Interviewer: The target is the J domain of the co-chaperone HscB homolog from Colwellia psychrerythraea, and the binder is a small helical protein.
Target: NYFQLFNIEVSFDVDLQQLSSSYQTLQKTVHPDKFAHASEQEQRIAVQKSAQINDAYQTLKNPLQRAEYILVQ
Starting binder: MEERRRRRLRSEEELERLRAKKALHESLRSQVRSAIRETERDGSPEKLAELRMIFRKVDRHLEKADREIEEIERRIRRA

Co-folded model of the target and the binder:
Amino acid sequence: NYFQLFNIEVSFDVDLQQLSSSYQTLQKTVHPDKFAHASEQEQRIAVQKSAQINDAYQTLKNPLQRAEYILVQ
Amino acid sequence: MEERRRRRLRSEEELERLRAKKALHESLRSQVRSAIRETERDGSPEKLAELRMIFRKVDRHLEKADREIEEIERRIRRA
């Protein structure tokens, strides 16, 4: 659930500043610098997680996409 | 017998899930309606058009949910 990923309540009304802050915090946890000494597989997983976090952020940032996401849940 | 009771229980569980989903969508509709009212005061025609489109989509989902709930309710009453 995208809302759980950012630790926010499921709602159409979203505090975009809070969402942006959660997004930035999550991206720091998967930043390449943290995985410089990890295996190639772990680095690939970090890149995949970064992409997933970004996709979730873009979905919830946009009112139409946010509403559509809520409707299909 | 046992099979009939299991089918009824599954139907009642499906009904509960649909009602919960409907309640979530009703909350969404209410929030979008409030946003529309606020935007009518704000005067942003592009934002207002987008919100009205969202409202219509949510409303269509609620109509579908109502029909699905009615169908399951009939099934349970028929049993």
């Amino acid at each position: 659930n995208y809302f759980q990923l950012f630790n926010i309540e499921v709602s159409f009304d979203v505090d975009l500043q809070q969402l942006s802050s959660s997004y930035q915090t999550l991206q720091k946890t998967v930043h390449p610098d943290k995985f410089a000494h990890a295996s190639e597989q772990e680095q690939r997983i970090a890149v995949q997680k970064s992409a997933q976090i970004n996709d979730a952020y873009q979905t919830l940032k946009n009112p139409l996409q946010r509403a559509e996401y809520i409707l299909v849940q | 017998m046992e099979e009939r009771r299991r089918r009824r229980l599954r139907s009642e569980e499906e009904l509960e899930r649909l009602r919960a989903k409907k309640a979530l969508h009703e909350s969404l509709r209410s929030q979008v309606r409030s946003a529309i009212r606020e935007t009518e005061r704000d005067g942003s025609p592009e934002k207002l058009a987008e919100l009205r489109m969202i409202f219509r989509k949510v409303d269509r989902h609620l109509e579908k949910a109502d029909r699905e709930i009615e169908e399951i309710e009939r099934r349970i009453r028929r049993a």
Everything discussed here, shapes and binding effects alike, is computed from modelled structures, not measured at the bench. Trial 1 makes two substitutions in the starting design, Q31->M on the first helix and I54->L on the second. How does the pair fare?

Designer: It ranks far lower, so the starting design remains the best design so far. Binder Q31 hydrogen-bonds to the target's S11 and to the backbone of F12 and D13, and also lies against F12. I54 sits among the target's F12, P63 and L64. With both changed, the model no longer settles on a dependable placement, so no new contacts can be read. A likely factor is that methionine cannot replace glutamine's side-chain hydrogen bonds, though the trial doesn't separate the two substitutions.

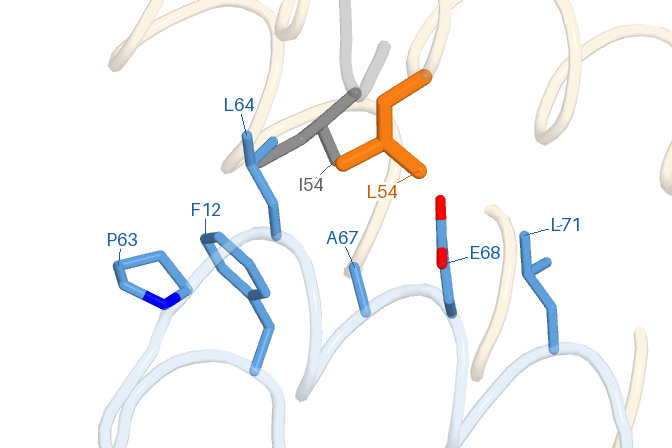
Close-up of I54->L, with the old side chain in gray, the new one in orange and target residues including F12, P63 and L64 in blue. In every panel, a dashed line is a polar contact in that particular model; some don't hold up in repeat predictions, and the text doesn't count them.

Interviewer: Trial 2 returns to the starting design and stays on the first helix, with L28->V and Q31->H. What happens?

Designer: The pair is predicted to bind worse, and it is not kept. L28 begins in contact with the target's F12, I70 and L71; the shorter V28 touches F12, A67 and I70 but loses L71. H31 still lies against F12 and hydrogen-bonds to D13, yet the bonds to S11 and to the backbone of F12 go. Nearby, binder K21 gains a hydrogen bond to the backbone of Q73, while H25 loses its own to the backbone of L71. The smaller valine probably fills the greasy patch less well, but the histidine may share the blame.

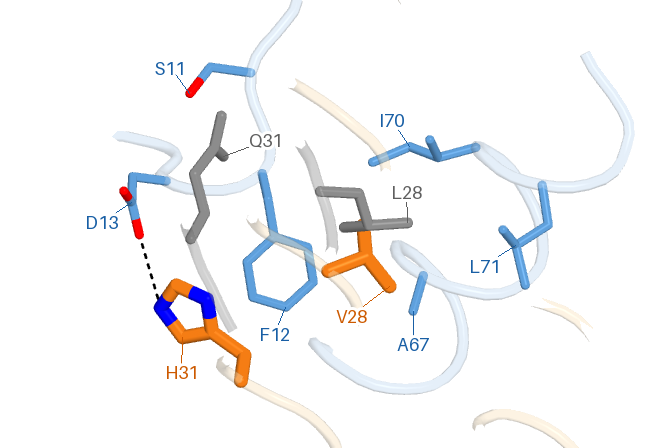
Close-up of L28->V and Q31->H beside the target's S11, F12, D13, I70 and L71.

Interviewer: Trial 3 cuts side chains back on that same helix of the starting design: H25->A and L28->G. Is that tolerated?

Designer: No, the pair is predicted to be badly damaging, and the best design so far is unchanged. H25 starts out resting on the target's L71 and hydrogen-bonding to its backbone, with L28 one turn along against F12, I70 and L71. The model finds no reliable pose for the double variant. The simplest inference is lost contact surface, since alanine and glycine offer so little side chain in place of histidine and leucine.

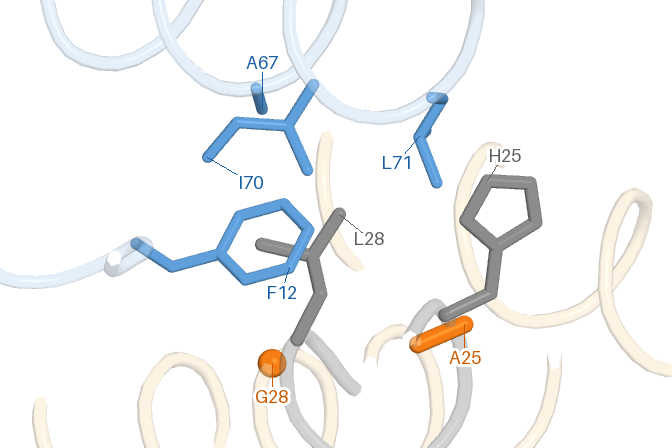
Close-up of H25->A and L28->G near the target's F12, A67, I70 and L71.

Interviewer: Trial 4 touches both helices of the starting design, with A35->L on the first and V58->K on the second. Where does that land?

Designer: Far lower in the ranking, so it is dropped. A35 only grazes the target's F12, whereas V58 sits squarely against L71. Once again the variant has no trustworthy placement, and its contacts are unknown. Lysine's charge is probably a poor match for an oily neighbour such as L71, but the bulkier leucine at 35 could also contribute.

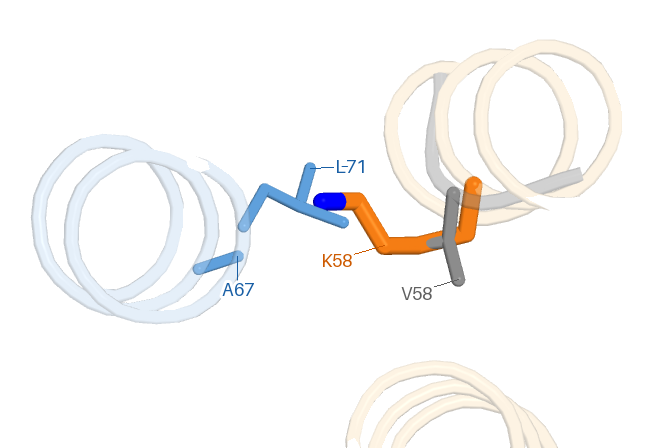
Close-up of V58->K, with the variant laid onto the earlier design's pose, near the target's A67 and L71.

Interviewer: Trial 5 revisits two familiar positions in the starting design, now with L28->D and Q31->F. What do the predictions say?

Designer: They rank it far lower, and the starting design stays in front. L28 gives up its place against the target's F12, I70 and L71, and Q31 its hydrogen bonds to S11 and to the backbone of F12 and D13. No dependable pose emerges. The pair roughly swaps the chemistry of the two sites: a negative charge now faces a greasy patch, and a ring that cannot hydrogen-bond through its side chain replaces a polar group. That mismatch plausibly explains the drop, without showing which half matters more.

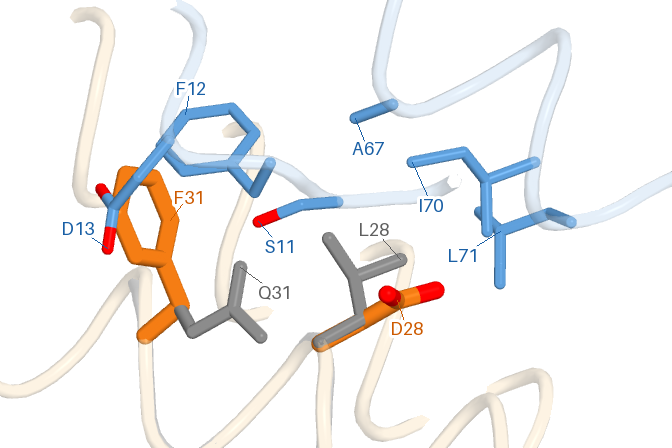
Close-up of L28->D and Q31->F, with the variant laid onto the earlier design's pose, near the target's S11, F12, D13, I70 and L71.

Interviewer: Trial 6 moves to the second helix of the starting design, with E50->D and I54->E. Does it hold up?

Designer: It doesn't: the pair is predicted to bind far worse and is not carried forward. E50 lies at the margin, close to the target's N62 and L64 without a firm contact, while I54 is well buried against F12, P63 and L64. The model cannot place the variant with any assurance. Since E50->D keeps the charge and I54->E introduces one among nonpolar residues, the second change is the likelier culprit, though that remains an inference.

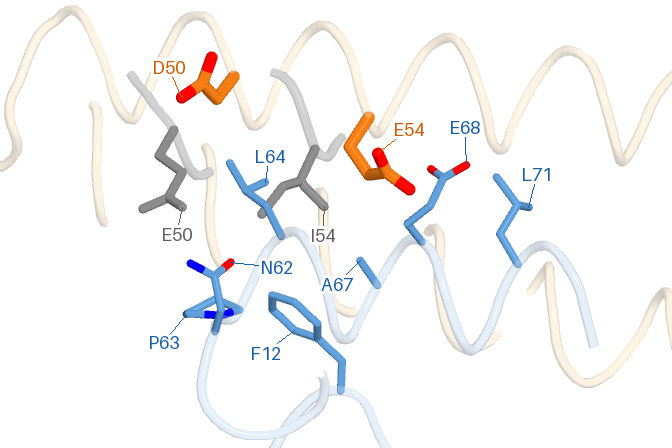
Close-up of E50->D and I54->E near the target's F12, N62, P63 and L64.

Interviewer: Trial 7 is back on the first helix of the starting design: L24->F and L28->P. How does it rank?

Designer: Far lower, and the best design so far stands. L24 touches the target's I70, and L28 reaches F12, I70 and L71. No reliable arrangement is found for the variant. Proline fits poorly inside a helix, so L28->P may well disturb the helix that carries these contacts. What the phenylalanine does by itself cannot be told.

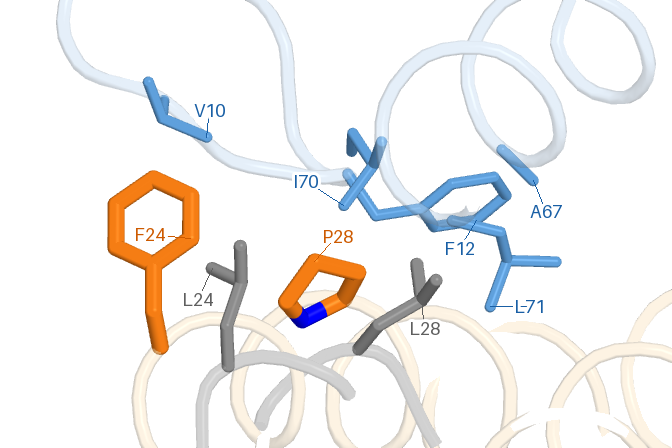
Close-up of L24->F and L28->P, with the variant laid onto the earlier design's pose, near the target's V10, F12, I70 and L71.

Interviewer: Trial 8 places M53->I and H61->M on the second helix of the starting design. Better or worse?

Designer: Worse, so neither substitution is kept. M53 rests on the target's L64, and I53 has no lasting contact with the target at all. M61 stays against L71, just as H61 does. Around them, I54 trades P63 for A67, and L24 picks up V10. The shorter isoleucine possibly fails to reach L64, which would account for some of the loss.

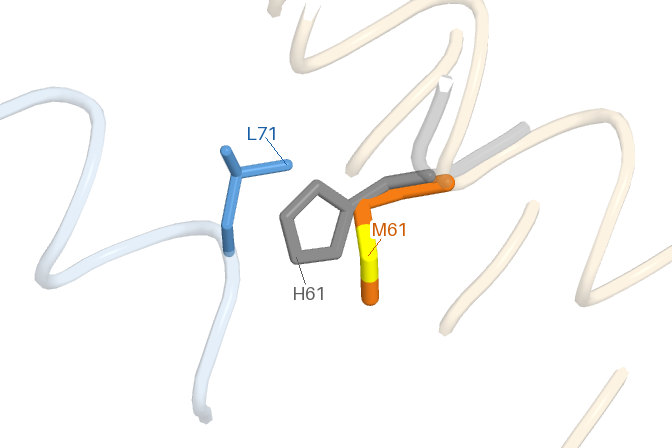
Close-up of H61->M beside the target's L71.

Interviewer: Trial 9 pairs K21->R with L28->K, both on the first helix of the starting design. What is the verdict?

Designer: The pair is predicted to be very damaging, and the starting design is retained. K21 sits loosely near the target's L71 and Q73, and L28 covers F12, I70 and L71. The variant's pose is too uncertain to interpret. K21->R preserves the positive charge, while L28->K sets a new one against nonpolar side chains, so the change at 28 looks the more harmful of the two.

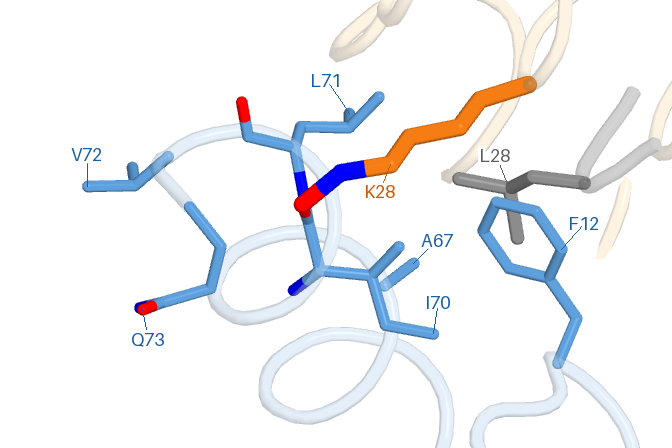
Close-up of L28->K near the target's F12, I70 and L71.

Interviewer: Trial 10 makes a single substitution in the starting design, E50->Y. Does an aromatic ring help there?

Designer: Not by these predictions; it ranks lower and is set aside. That is surprising on contacts alone. E50 has only loose contact with the target's N62 and L64, whereas Y50 hydrogen-bonds to N62 and to the backbone of L64 and lies against P63 and L64. The contacts don't explain the result, which is a useful warning that a busier interface need not be a better one.

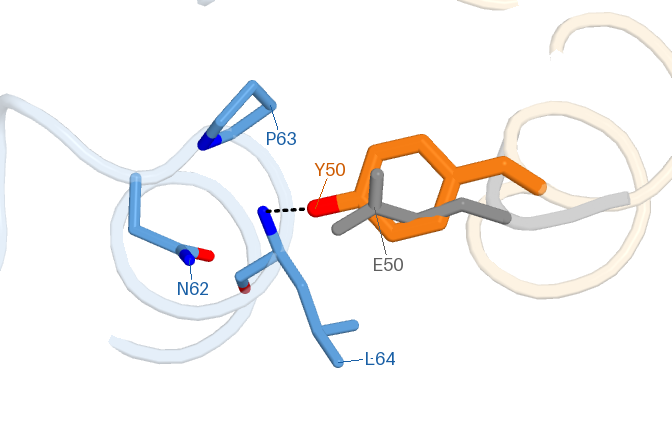
Close-up of E50->Y near the target's N62, P63 and L64.

Interviewer: Trial 11 is also a single substitution in the starting design, M53->F. What does it do?

Designer: It ranks higher and becomes the best design so far. Here the effect belongs to one residue. M53 and F53 both sit against the target's L64, so the list of contacts doesn't change. A flat, greasy aromatic ring probably suits the leucine better than methionine's flexible chain does.

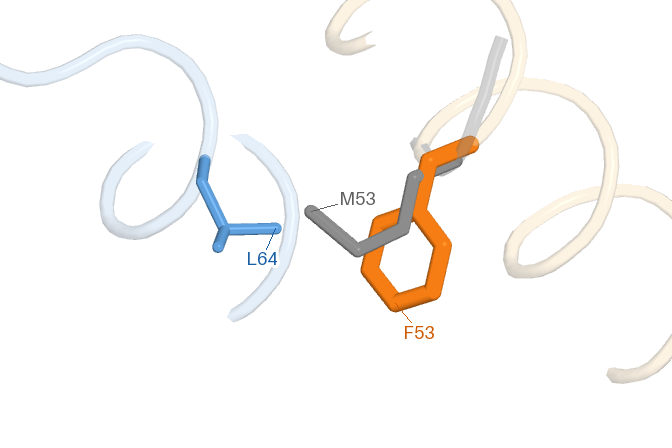
Close-up of M53->F beside the target's L64.

Interviewer: Trial 12 builds on the design with F53, adding E50->W and I54->F. Do more rings bring more gain?

Designer: No, this variant ranks far lower, and the F53 design is kept. W50 does settle on the target's L64, where E50 merely skims P63 and L64. But F54 leaves F12, P63 and L64 for A67, E68 and L71, and the binder's V32 and L51 lose F12 while F53 loses L64. The extra bulk seems to shift the neighbouring contacts, although the trial cannot say which ring is responsible.

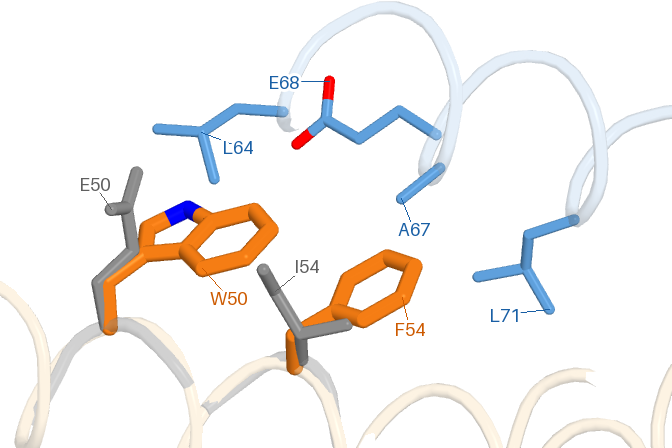
Close-up of E50->W and I54->F, with the old binder laid onto the new pose, near the target's L64, A67, E68 and L71.

Interviewer: Trial 13 again starts from the F53 design and changes two lysines on the second helix, K47->Y and K57->L. What follows?

Designer: The pair is predicted to bind better, and both substitutions are carried forward. K47 has no steady contact with the target, while Y47 lies against P63. K57 forms a salt bridge with the target's E68 and also touches L71; L57 gives up the salt bridge and keeps L71. Added nonpolar contact may outweigh the lost charge pairing, but the two substitutions can't be credited separately.

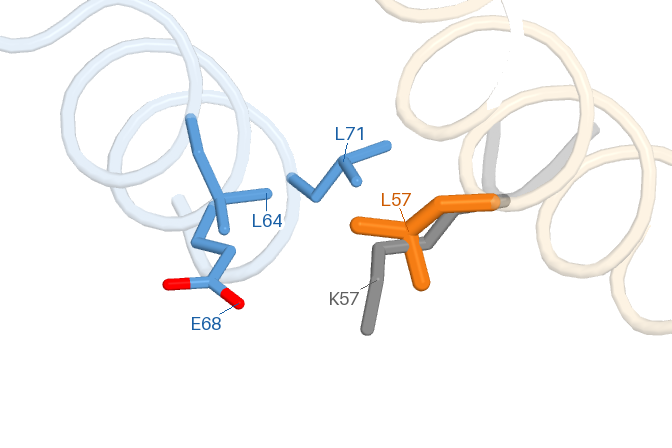
Close-up of K57->L near the target's L64, E68 and L71.

Interviewer: Trial 14 takes that updated design and adds V58->W and H61->Y, further along the second helix. How does it do?

Designer: It ranks higher again and is the new best design so far. V58 touches only the target's L71, whereas W58 spreads over F12, A67, I70 and L71. Y61 keeps the contact with L71 that H61 has. On the first helix, K21 gains a hydrogen bond to the backbone of Q73 and L28 reaches V10 and S11, while L24 lets go of I70 and H25 of L71. Tryptophan's large nonpolar surface is a reasonable explanation, with tyrosine's share unresolved.

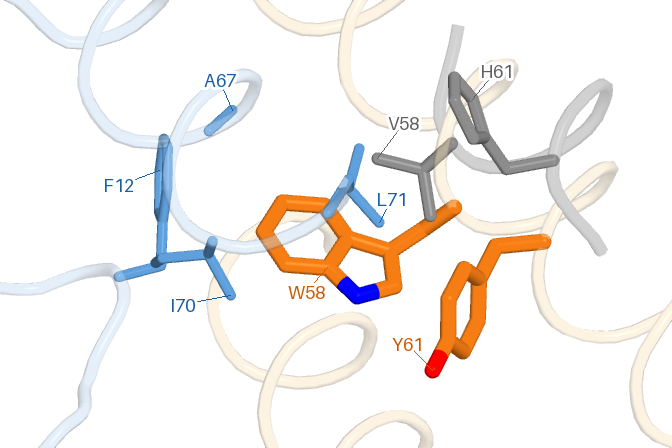
Close-up of V58->W and H61->Y near the target's F12, A67, I70 and L71.

Interviewer: Trial 15 works from the design with W58 and Y61, substituting V32->A and I54->Q. Is it tolerated?

Designer: It is predicted to be severely damaging, so W58 and Y61 stay in place alongside the original V32 and I54. V32 sits against the target's F12, and I54 now nestles among F12, P63, L64 and A67. The variant yields no dependable pose. A smaller side chain and a polar one in this nonpolar pocket probably both weaken the fit, but their shares are unknown.

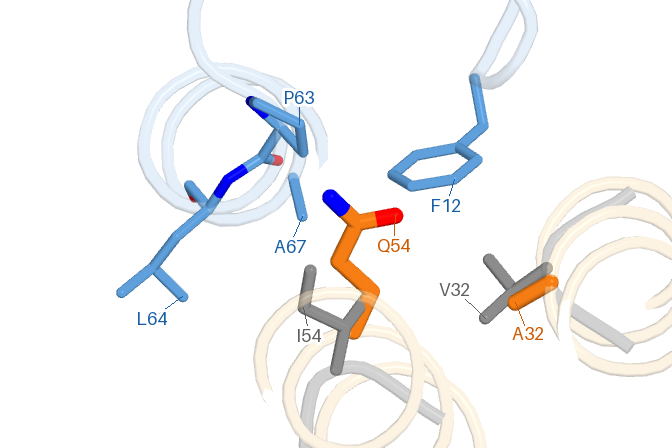
Close-up of V32->A and I54->Q, with the variant laid onto the earlier design's pose, near the target's F12, P63, L64 and A67.

Interviewer: Trial 16 uses the same parent and puts R19->Q and E38->R on the first helix. What changes?

Designer: Hardly anything: it ranks about level, and the parent is kept. Residue 19 has no steady contact with the target before or after. E38 has none either, but R38 forms a salt bridge with the target's D13, and Q31 regains a hydrogen bond to S11. The opposite charges pair sensibly, yet the prediction shows no net benefit.

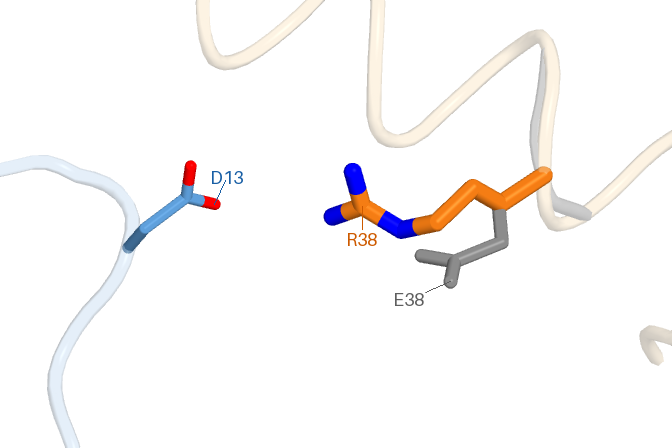
Close-up of E38->R beside the target's D13.

Interviewer: So which design stands at the end, and what does it carry?

Designer: The one from trial 14, with K47->Y, M53->F, K57->L, V58->W and H61->Y. It is predicted to bind far better than the starting design, and its modelled interface is confident.
Final binder: MEERRRRRLRSEEELERLRAKKALHESLRSQVRSAIRETERDGSPEYLAELRFIFRLWDRYLEKADREIEEIERRIRRA

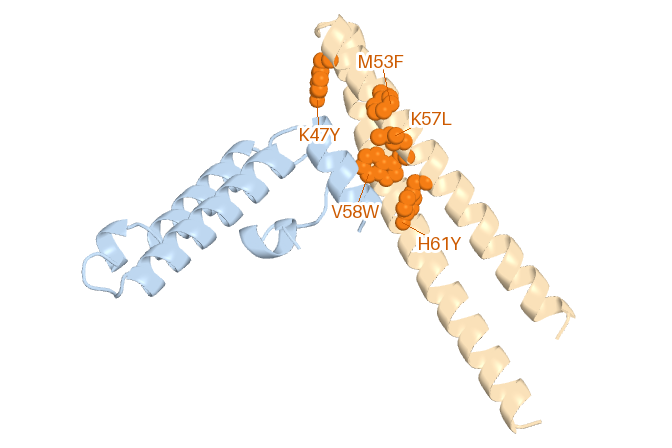
The whole final complex, with the target in pale blue, the binder in pale orange and the side chains that differ from the start as orange spheres.

Interviewer: What does this target want from a binder?

Designer: The predictions favor a mostly greasy second helix. Position 53 gives the clearest lesson, because phenylalanine against the target's L64 wins on its own. Tryptophan at 58, over F12, A67, I70 and L71, and tyrosine at 61, on L71, are favored as a pair, as are tyrosine at 47, on P63, and leucine at 57, on L71. Isoleucine at 54 is worth keeping: leucine, glutamate, phenylalanine and glutamine all lose there, though always alongside another change.

On the first helix, leucine at 28 and glutamine at 31 look best left alone, with the same caveat about paired changes. Position 28 seems to want a nonpolar side chain of full size, and 31 a polar one that can hydrogen-bond to the backbone of F12 and D13. V32, against F12, also appears worth keeping.

What to avoid, on these predictions, is charge facing the greasy patch, proline within the helix, and bulk added just because it makes contacts. Tyrosine at 50 shows that last risk on its own.